Mutational analysis of a minibinder against a Devosia polyketide cyclase

The starting design was a 76-residue helical minibinder that lay with its first and third helices against a polyketide cyclase from Devosia, covering a target helix and neighbouring loops.

Target sequence: MYPSRTVTVAIDRPLQRVYEFLAEPANLTRWTQISVRDWHKAAAHVWQAGGIRIRFTPPNRFGILDIAVEGTQFGTQFLPARLYTNGEGCELAITLFRLDDMSEELFVSECAWIEADLQVLKTYLESLNT

Starting binder sequence: QFSHSLNLDEISEFLRKVRKFLIRIPSGSISKEEIKEFIKNLKELIDILEKNPDSKILKGYYRIAKNYLKILEALQ

Here is the predicted structure of the unmutated complex.
Amino acid sequence: MYPSRTVTVAIDRPLQRVYEFLAEPANLTRWTQISVRDWHKAAAHVWQAGGIRIRFTPPNRFGILDIAVEGTQFGTQFLPARLYTNGEGCELAITLFRLDDMSEELFVSECAWIEADLQVLKTYLESLNT
Amino acid sequence: QFSHSLNLDEISEFLRKVRKFLIRIPSGSISKEEIKEFIKNLKELIDILEKNPDSKILKGYYRIAKNYLKILEALQ
């Protein structure tokens, strides 16, 4: 069993609008700090750039946005991600696992990257007029 | 190394370079001169960010920079 940490953000927008944005893999480049040079669809629900492939959960009505990031230094990293209602807005929760060979300091830094990306996502979506 | 005005893309690009360098450490192909240069630049960034504390995005970058500095200083 791996140590884990869940990071969250509250987004003051309707769940369906946020889900539609997040479920479209092309949109990943709008809010993440991952290098997206040559970000393209490689297969159904699989996108890639450089040596990294990301496998997306197919569209669904349950707010499930889980991804598998393949080709990392640590192999495949599974990131559970869930979107759920919070009053008139929604909340996105992402879980990270500290895999074998990952130092505590590196793990804390990866969690901090996701936290920073979530704040960019919130700011971006809340600035839109839809 | 950093512009007089804070630029989020510049900060994020630099921190991404440090991340790539840290990933290479287990492979053993690491220059002590690169470590020293990254430490110098991280300290400069941290000093700038401490003087301008009010952005949630910048607070995230500050935390990342502090962690990376800690890792690199342990390698000296």

All structures and binding outcomes described here were predicted, and none was measured.

In the binder's first helix, L15 packed on target W113, R19 formed a salt bridge with target E110, S12 and R16 met target Q33, and I23 rested on target Q73. From the third helix, K56, I57, Y61, R63, I64, N67, Y68 and I71 ran along the target helix between E105 and V120. Each step mutated the best binder so far, termed the incumbent, and was compared with it.

1. With L15K, predicted affinity diminished greatly relative to the starting design. The leucine had packed on target W113, whereas the variant could not be placed with confidence. A charged lysine was probably a poor substitute for a hydrocarbon side chain against the indole ring.

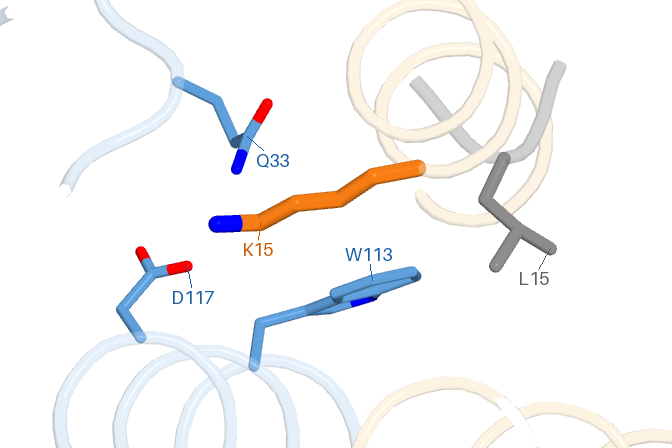
L15K near target Q33, W113 and D117, with the old side chain in gray, the new in orange and target residues in blue. Here and below, any dashes link polar atoms that lie close in one sampled model; a bond that most other predictions lack is treated as absent in the text.

2. Given Y68I, modelled binding dropped sharply. The tyrosine had packed on target S109 and hydrogen-bonded to target W113, and no reliable complex emerged without it. Isoleucine lacks both the ring and the hydroxyl, and either loss may have mattered.

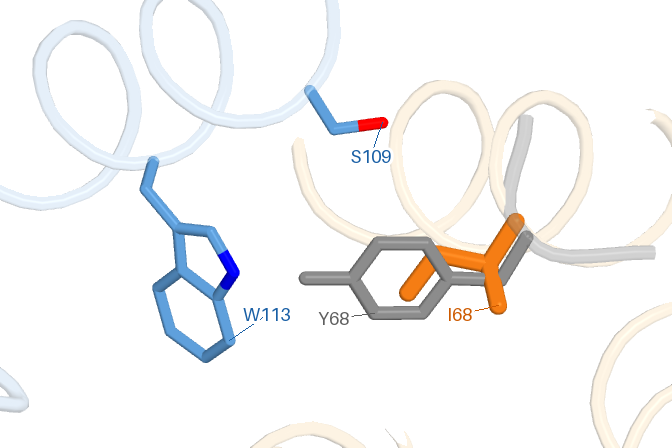
Y68I laid onto the earlier design's pose, beside target S109 and W113.

3. G60L was evaluated next and greatly helped predicted binding, becoming the incumbent. Glycine had only grazed target A116, but leucine packed on target A112, E115 and A116, apparently filling the space above the small alanines. Elsewhere, binder R19 gained packing on target W113 and binder P26 on target Q73, while binder I57 left target V120.

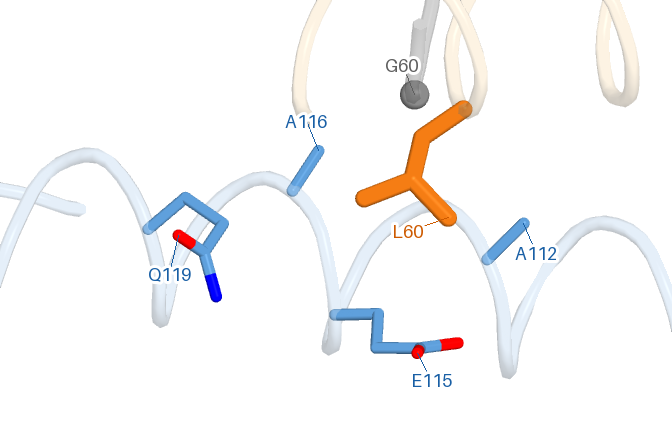
G60L with target A112, E115, A116 and Q119.

4. I25N seemed not to matter for predicted binding, and the incumbent stood. Neither side chain at this binder loop position made steady contact with the target, which plausibly explained the tolerance.

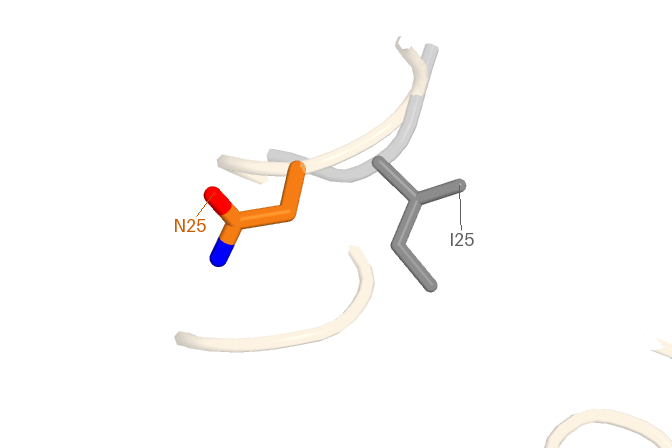
I25N, with no target residue close enough to be drawn.

5. With I64V, computed affinity fell below that of the incumbent. Valine still packed on target A112 and W113, and binder S12 gained a hydrogen bond to target Q33. The contacts did not explain the loss, although a side chain one carbon smaller may have fitted less snugly.

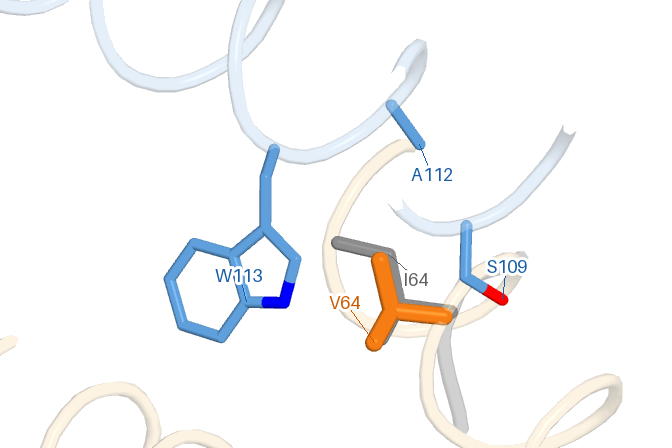
I64V with target S109, A112 and W113.

6. Given R16K/I23L/Y68F, predicted binding dropped steeply. Binder K16 kept the arginine's packing on target Q33 and W113 but lost its hydrogen bond to Q33. Binder L23 only brushed target Q73, where isoleucine had packed, and binder F68 remained on target S109 without the hydrogen bond to W113. The cost could not be assigned to any one mutation.

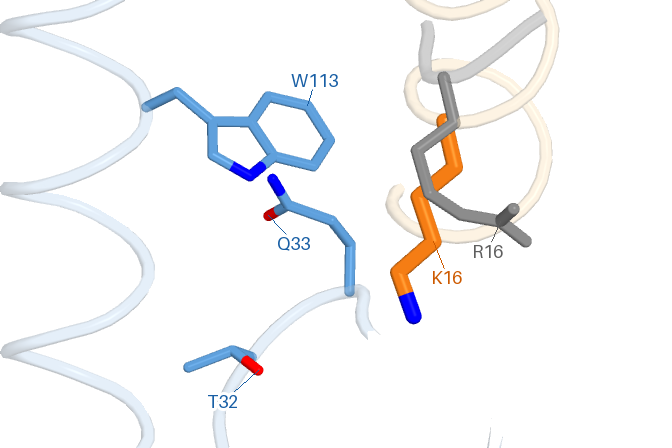
R16K with target T32, Q33 and W113.

7. P26A, when evaluated, hurt predicted binding. The proline had packed on target Q73, which alanine scarcely reached, and binder R63 came close to the like-charged target R5. Lost packing or a more flexible loop may have been responsible.

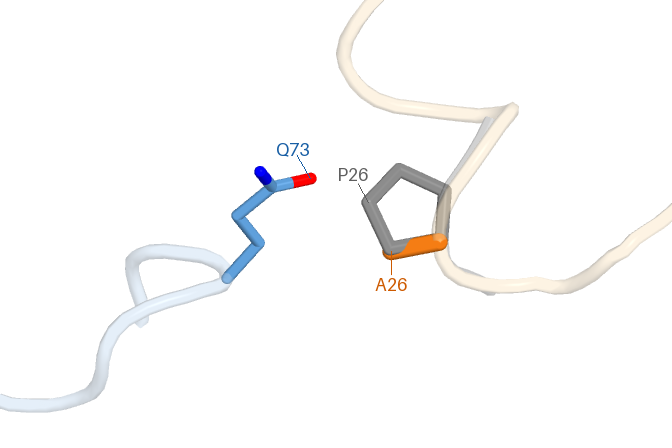
P26A with target Q73.

8. L15I/K56M/R63A seemed to hurt predicted binding severely. The original residues had, respectively, packed on target W113, packed on target Q119 and formed a salt bridge with target E115. The variant had no dependable pose, so the effects of altered branching and lost charges could not be separated.

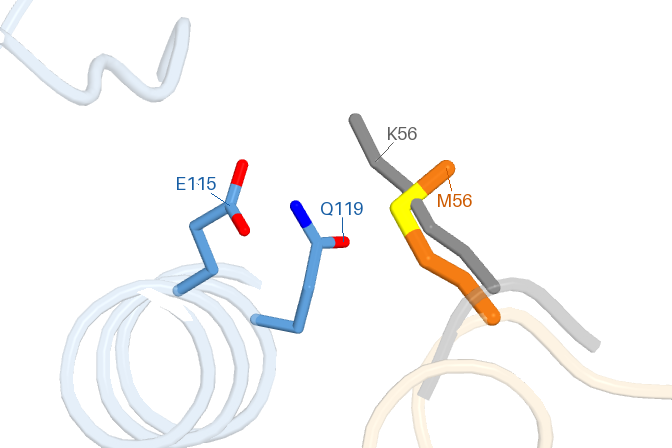
K56M with target E115 and Q119.

9. With L60R, modelled affinity was much diminished. Arginine packed on target A112 and A116 but no longer on E115, and formed no salt bridge with it. Binder L22 and I23 gained backbone hydrogen bonds to target Q73, and I23 reached target T72, while I23 and P26 lost their packing on Q73. The alanine patch appeared to suit a nonpolar partner better than a charged one.

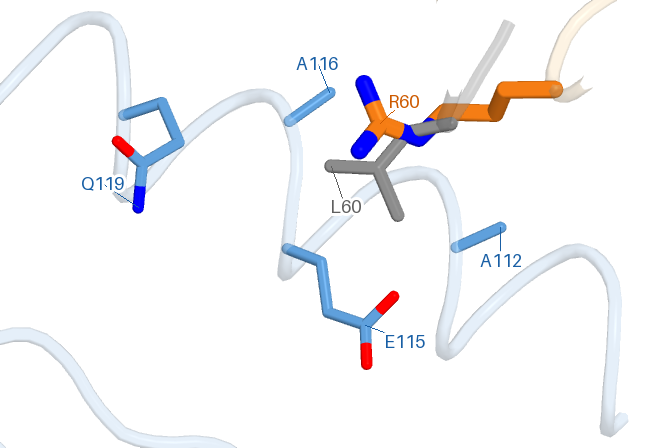
L60R with target A112, E115, A116 and Q119.

10. Given R19F, computed binding fell a long way. Arginine had paired with target E110 while packing on W113; phenylalanine did neither and lay on target L106 instead. Binder P26 also lost its packing on target Q73. The site probably needed both a long aliphatic stem and a positive tip.

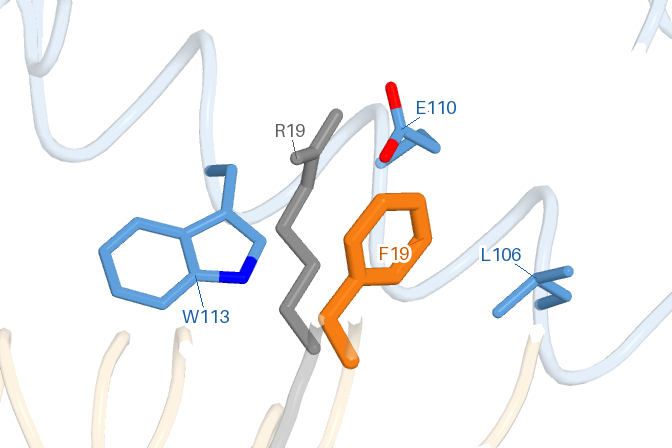
R19F with target L106, E110 and W113.

11. Evaluation of I64F/N67V/K70Y showed great harm to predicted binding. Binder I64 had packed on target A112 and W113, N67 had hydrogen-bonded to target S109, and K70 had packed and formed a salt bridge with target E105. No trustworthy arrangement was found for the variant. Crowding at position 64 was a possible but untested cause.

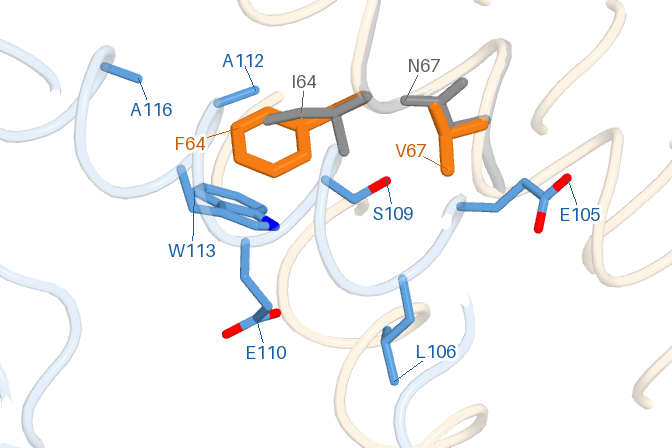
I64F and N67V laid onto the earlier design's pose, near target E105, S109, A112 and W113.

12. I64W/Y68F/K70Q seemed very damaging to modelled binding. It put a bulky ring where isoleucine had met target A112 and W113, and removed both the hydroxyl bonded to W113 and the charge paired with target E105. The complex was again uncertain, and no single cause could be identified.

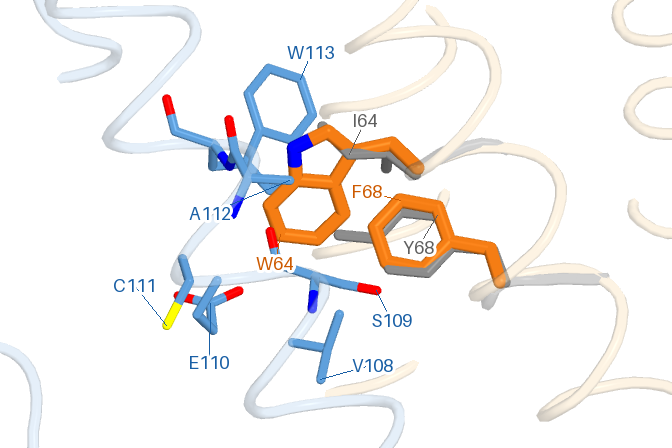
I64W and Y68F laid onto the earlier design's pose, near target S109, A112 and W113.

13. With L15I/L60P/Y68H, predicted affinity was greatly reduced. Binder L15 and Y68 had both contacted target W113, and L60 had covered target A112, E115 and A116. The variant could not be positioned reliably. Proline may have distorted the third helix, although the other mutations could also have contributed.

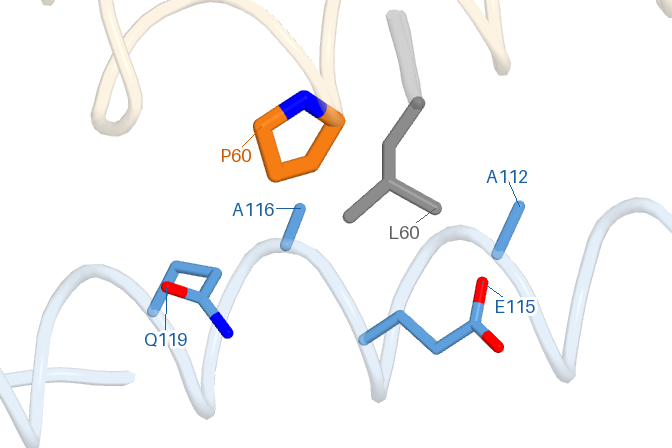
L60P with target A112, E115, A116 and Q119.

14. Given I23L/R24L/I25N, modelled binding rose, and this variant became the incumbent. Where isoleucine had packed only on target Q73, binder L23 packed on target T72, F74, L106 and E110 and formed a backbone-to-backbone hydrogen bond with Q73. Binder L24 lightly touched target I52 and G71 to Q73, whereas arginine had only brushed Q73. Binder N25 and L22 gained backbone hydrogen bonds to Q73, L22 packed on target L106, and P26 lost its packing on Q73. The end of the first helix appeared to have settled against the target loop. Since I25N alone had been neutral and I23L had been part of a loss in step 6, the gain could be credited only to the combination.

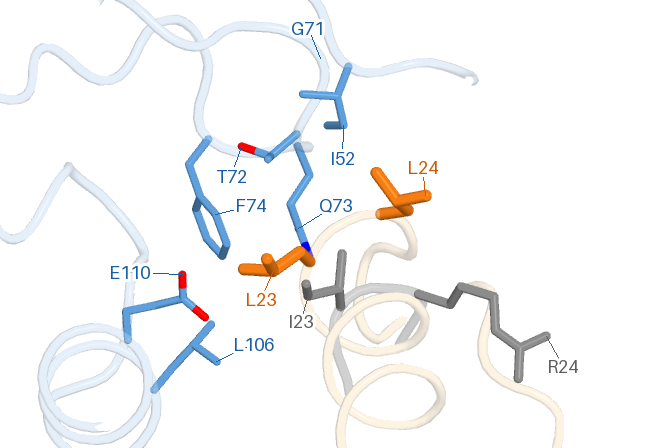
I23L and R24L with target I52, G71, T72, Q73, F74, L106 and E110.

15. R16I/N67Y/K70M neither helped nor hurt predicted binding and was not carried forward. Binder I16 still packed on target Q33 and W113. Binder Y67 gave up the asparagine's hydrogen bond to target S109 but packed on E105, V108 and S109, while M70 kept its packing on target E105 without the salt bridge. Either those polar contacts were dispensable or the new packing compensated.

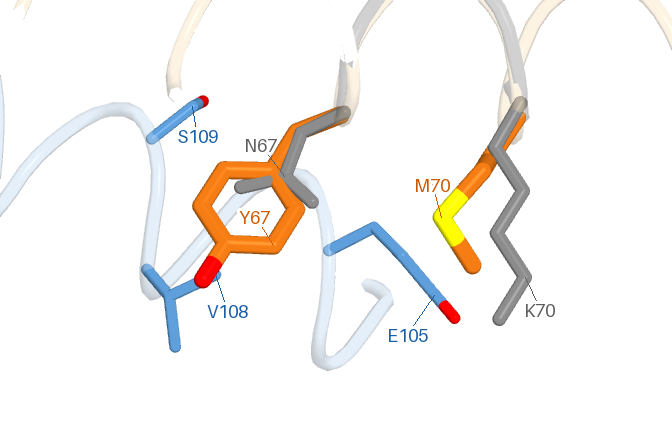
N67Y and K70M with target E105, V108 and S109.

16. L23I/K56Q/L60D seemed to hurt computed binding badly. Binder I23 kept the leucine's contacts except that with target F74. Binder Q56 lost the packing on target Q119, and D60 made no steady contact. An aspartate facing target A112, A116 and the acidic E115 was a plausible liability, though it was not tested alone.

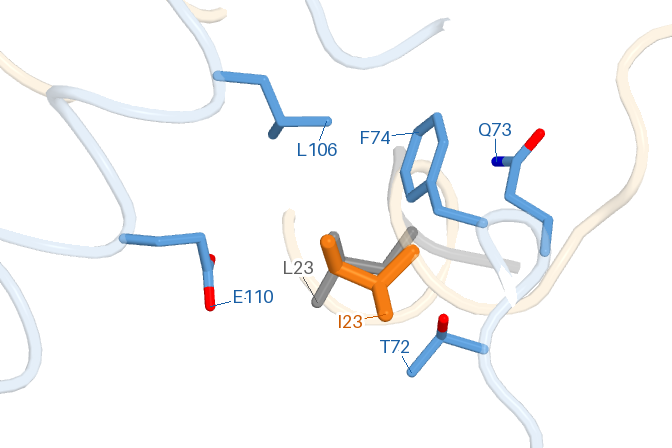
L23I with target T72, Q73, F74, L106 and E110.

17. With R19Q/N25I/Y61R, predicted affinity declined steeply. Binder Q19 still packed on target W113 but replaced the salt bridge to E110 with a hydrogen bond. Binder I25 kept the backbone bond to target Q73, R61 packed on W113 as tyrosine had, and L23 lost target T72. The loss of charge at position 19 was consistent with step 10, but was not isolated.

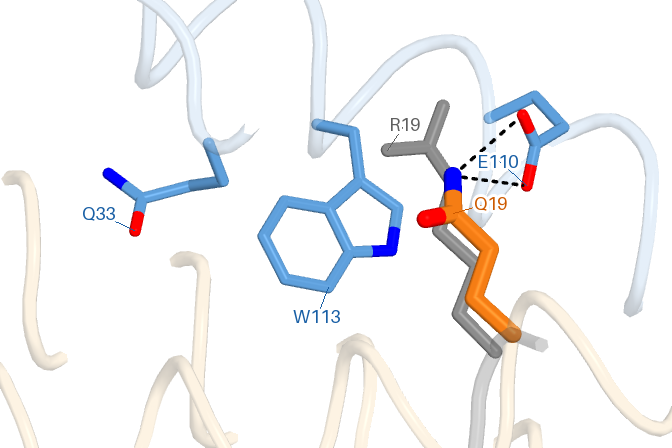
R19Q with target Q33, E110 and W113.

18. Given E34I, modelled binding stayed level, and the incumbent was kept. This position in the binder's second helix made no steady target contact before or after, so its charge probably mattered little to the interface.

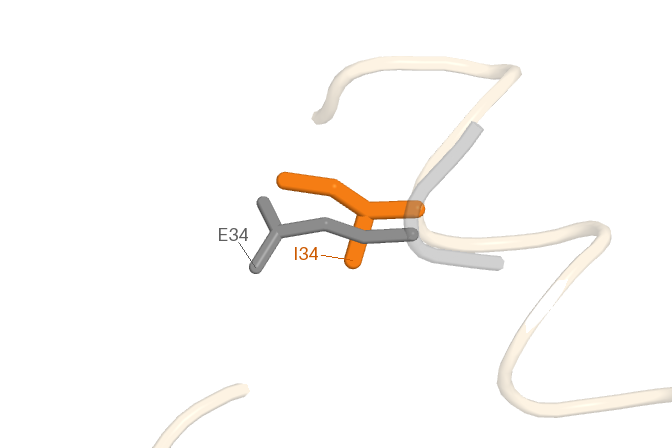
E34I, with no target residue near enough to be drawn.

19. A74K, when evaluated, left predicted binding about the same and was not adopted. Alanine had made no steady contact, whereas lysine formed a salt bridge with target E105; binder N25 meanwhile lost its backbone bond to target Q73. The changes may have cancelled, or the new ion pair may have been worth little.

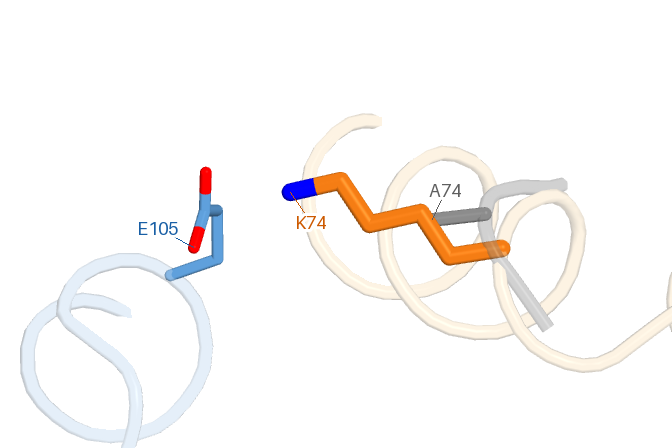
A74K with target E105.

The best design overall carried G60L from step 3 and I23L/R24L/I25N from step 14. It had a confidently modelled interface and was predicted to bind far better than the starting design.

Final binder sequence: QFSHSLNLDEISEFLRKVRKFLLLNPSGSISKEEIKEFIKNLKELIDILEKNPDSKILKLYYRIAKNYLKILEALQ

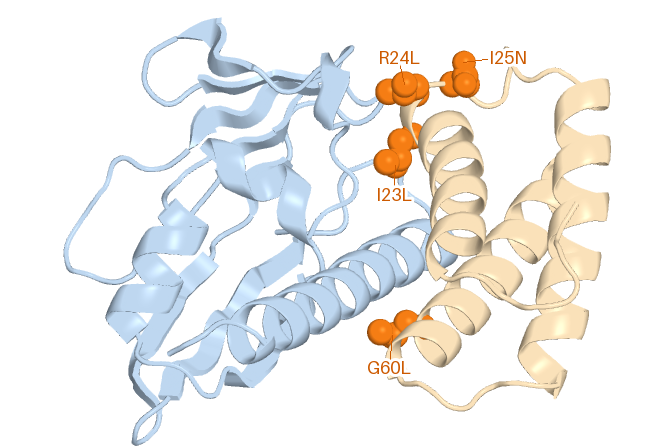
The final complex, with the target in pale blue, the binder in pale orange and side chains that differ from the start as orange spheres.

The predictions favored a binder that enclosed target W113 and covered the adjacent alanines, A112 and A116. This called for leucine at binder positions 15 and 60, isoleucine at 64, tyrosine at 68, and arginine at 19 to pack on W113 while pairing with target E110. They also favored L23/L24/N25 as a set, with L23 packed near target F74 and L106 and backbone hydrogen bonds to target Q73. Binder positions 16, 67 and 70 accepted hydrophobic replacements together, and 34 and 74 tolerated the changes tried.

The predictions disfavored lysine at binder position 15, glycine or a charged residue at 60, valine at 64, isoleucine at 68 and phenylalanine at 19. Alanine at 26 was also unfavorable while that proline packed on target Q73. Aromatic residues at 64, proline at 60 and phenylalanine or histidine at 68 appeared only in combinations that fared poorly, and so warranted caution on weaker evidence.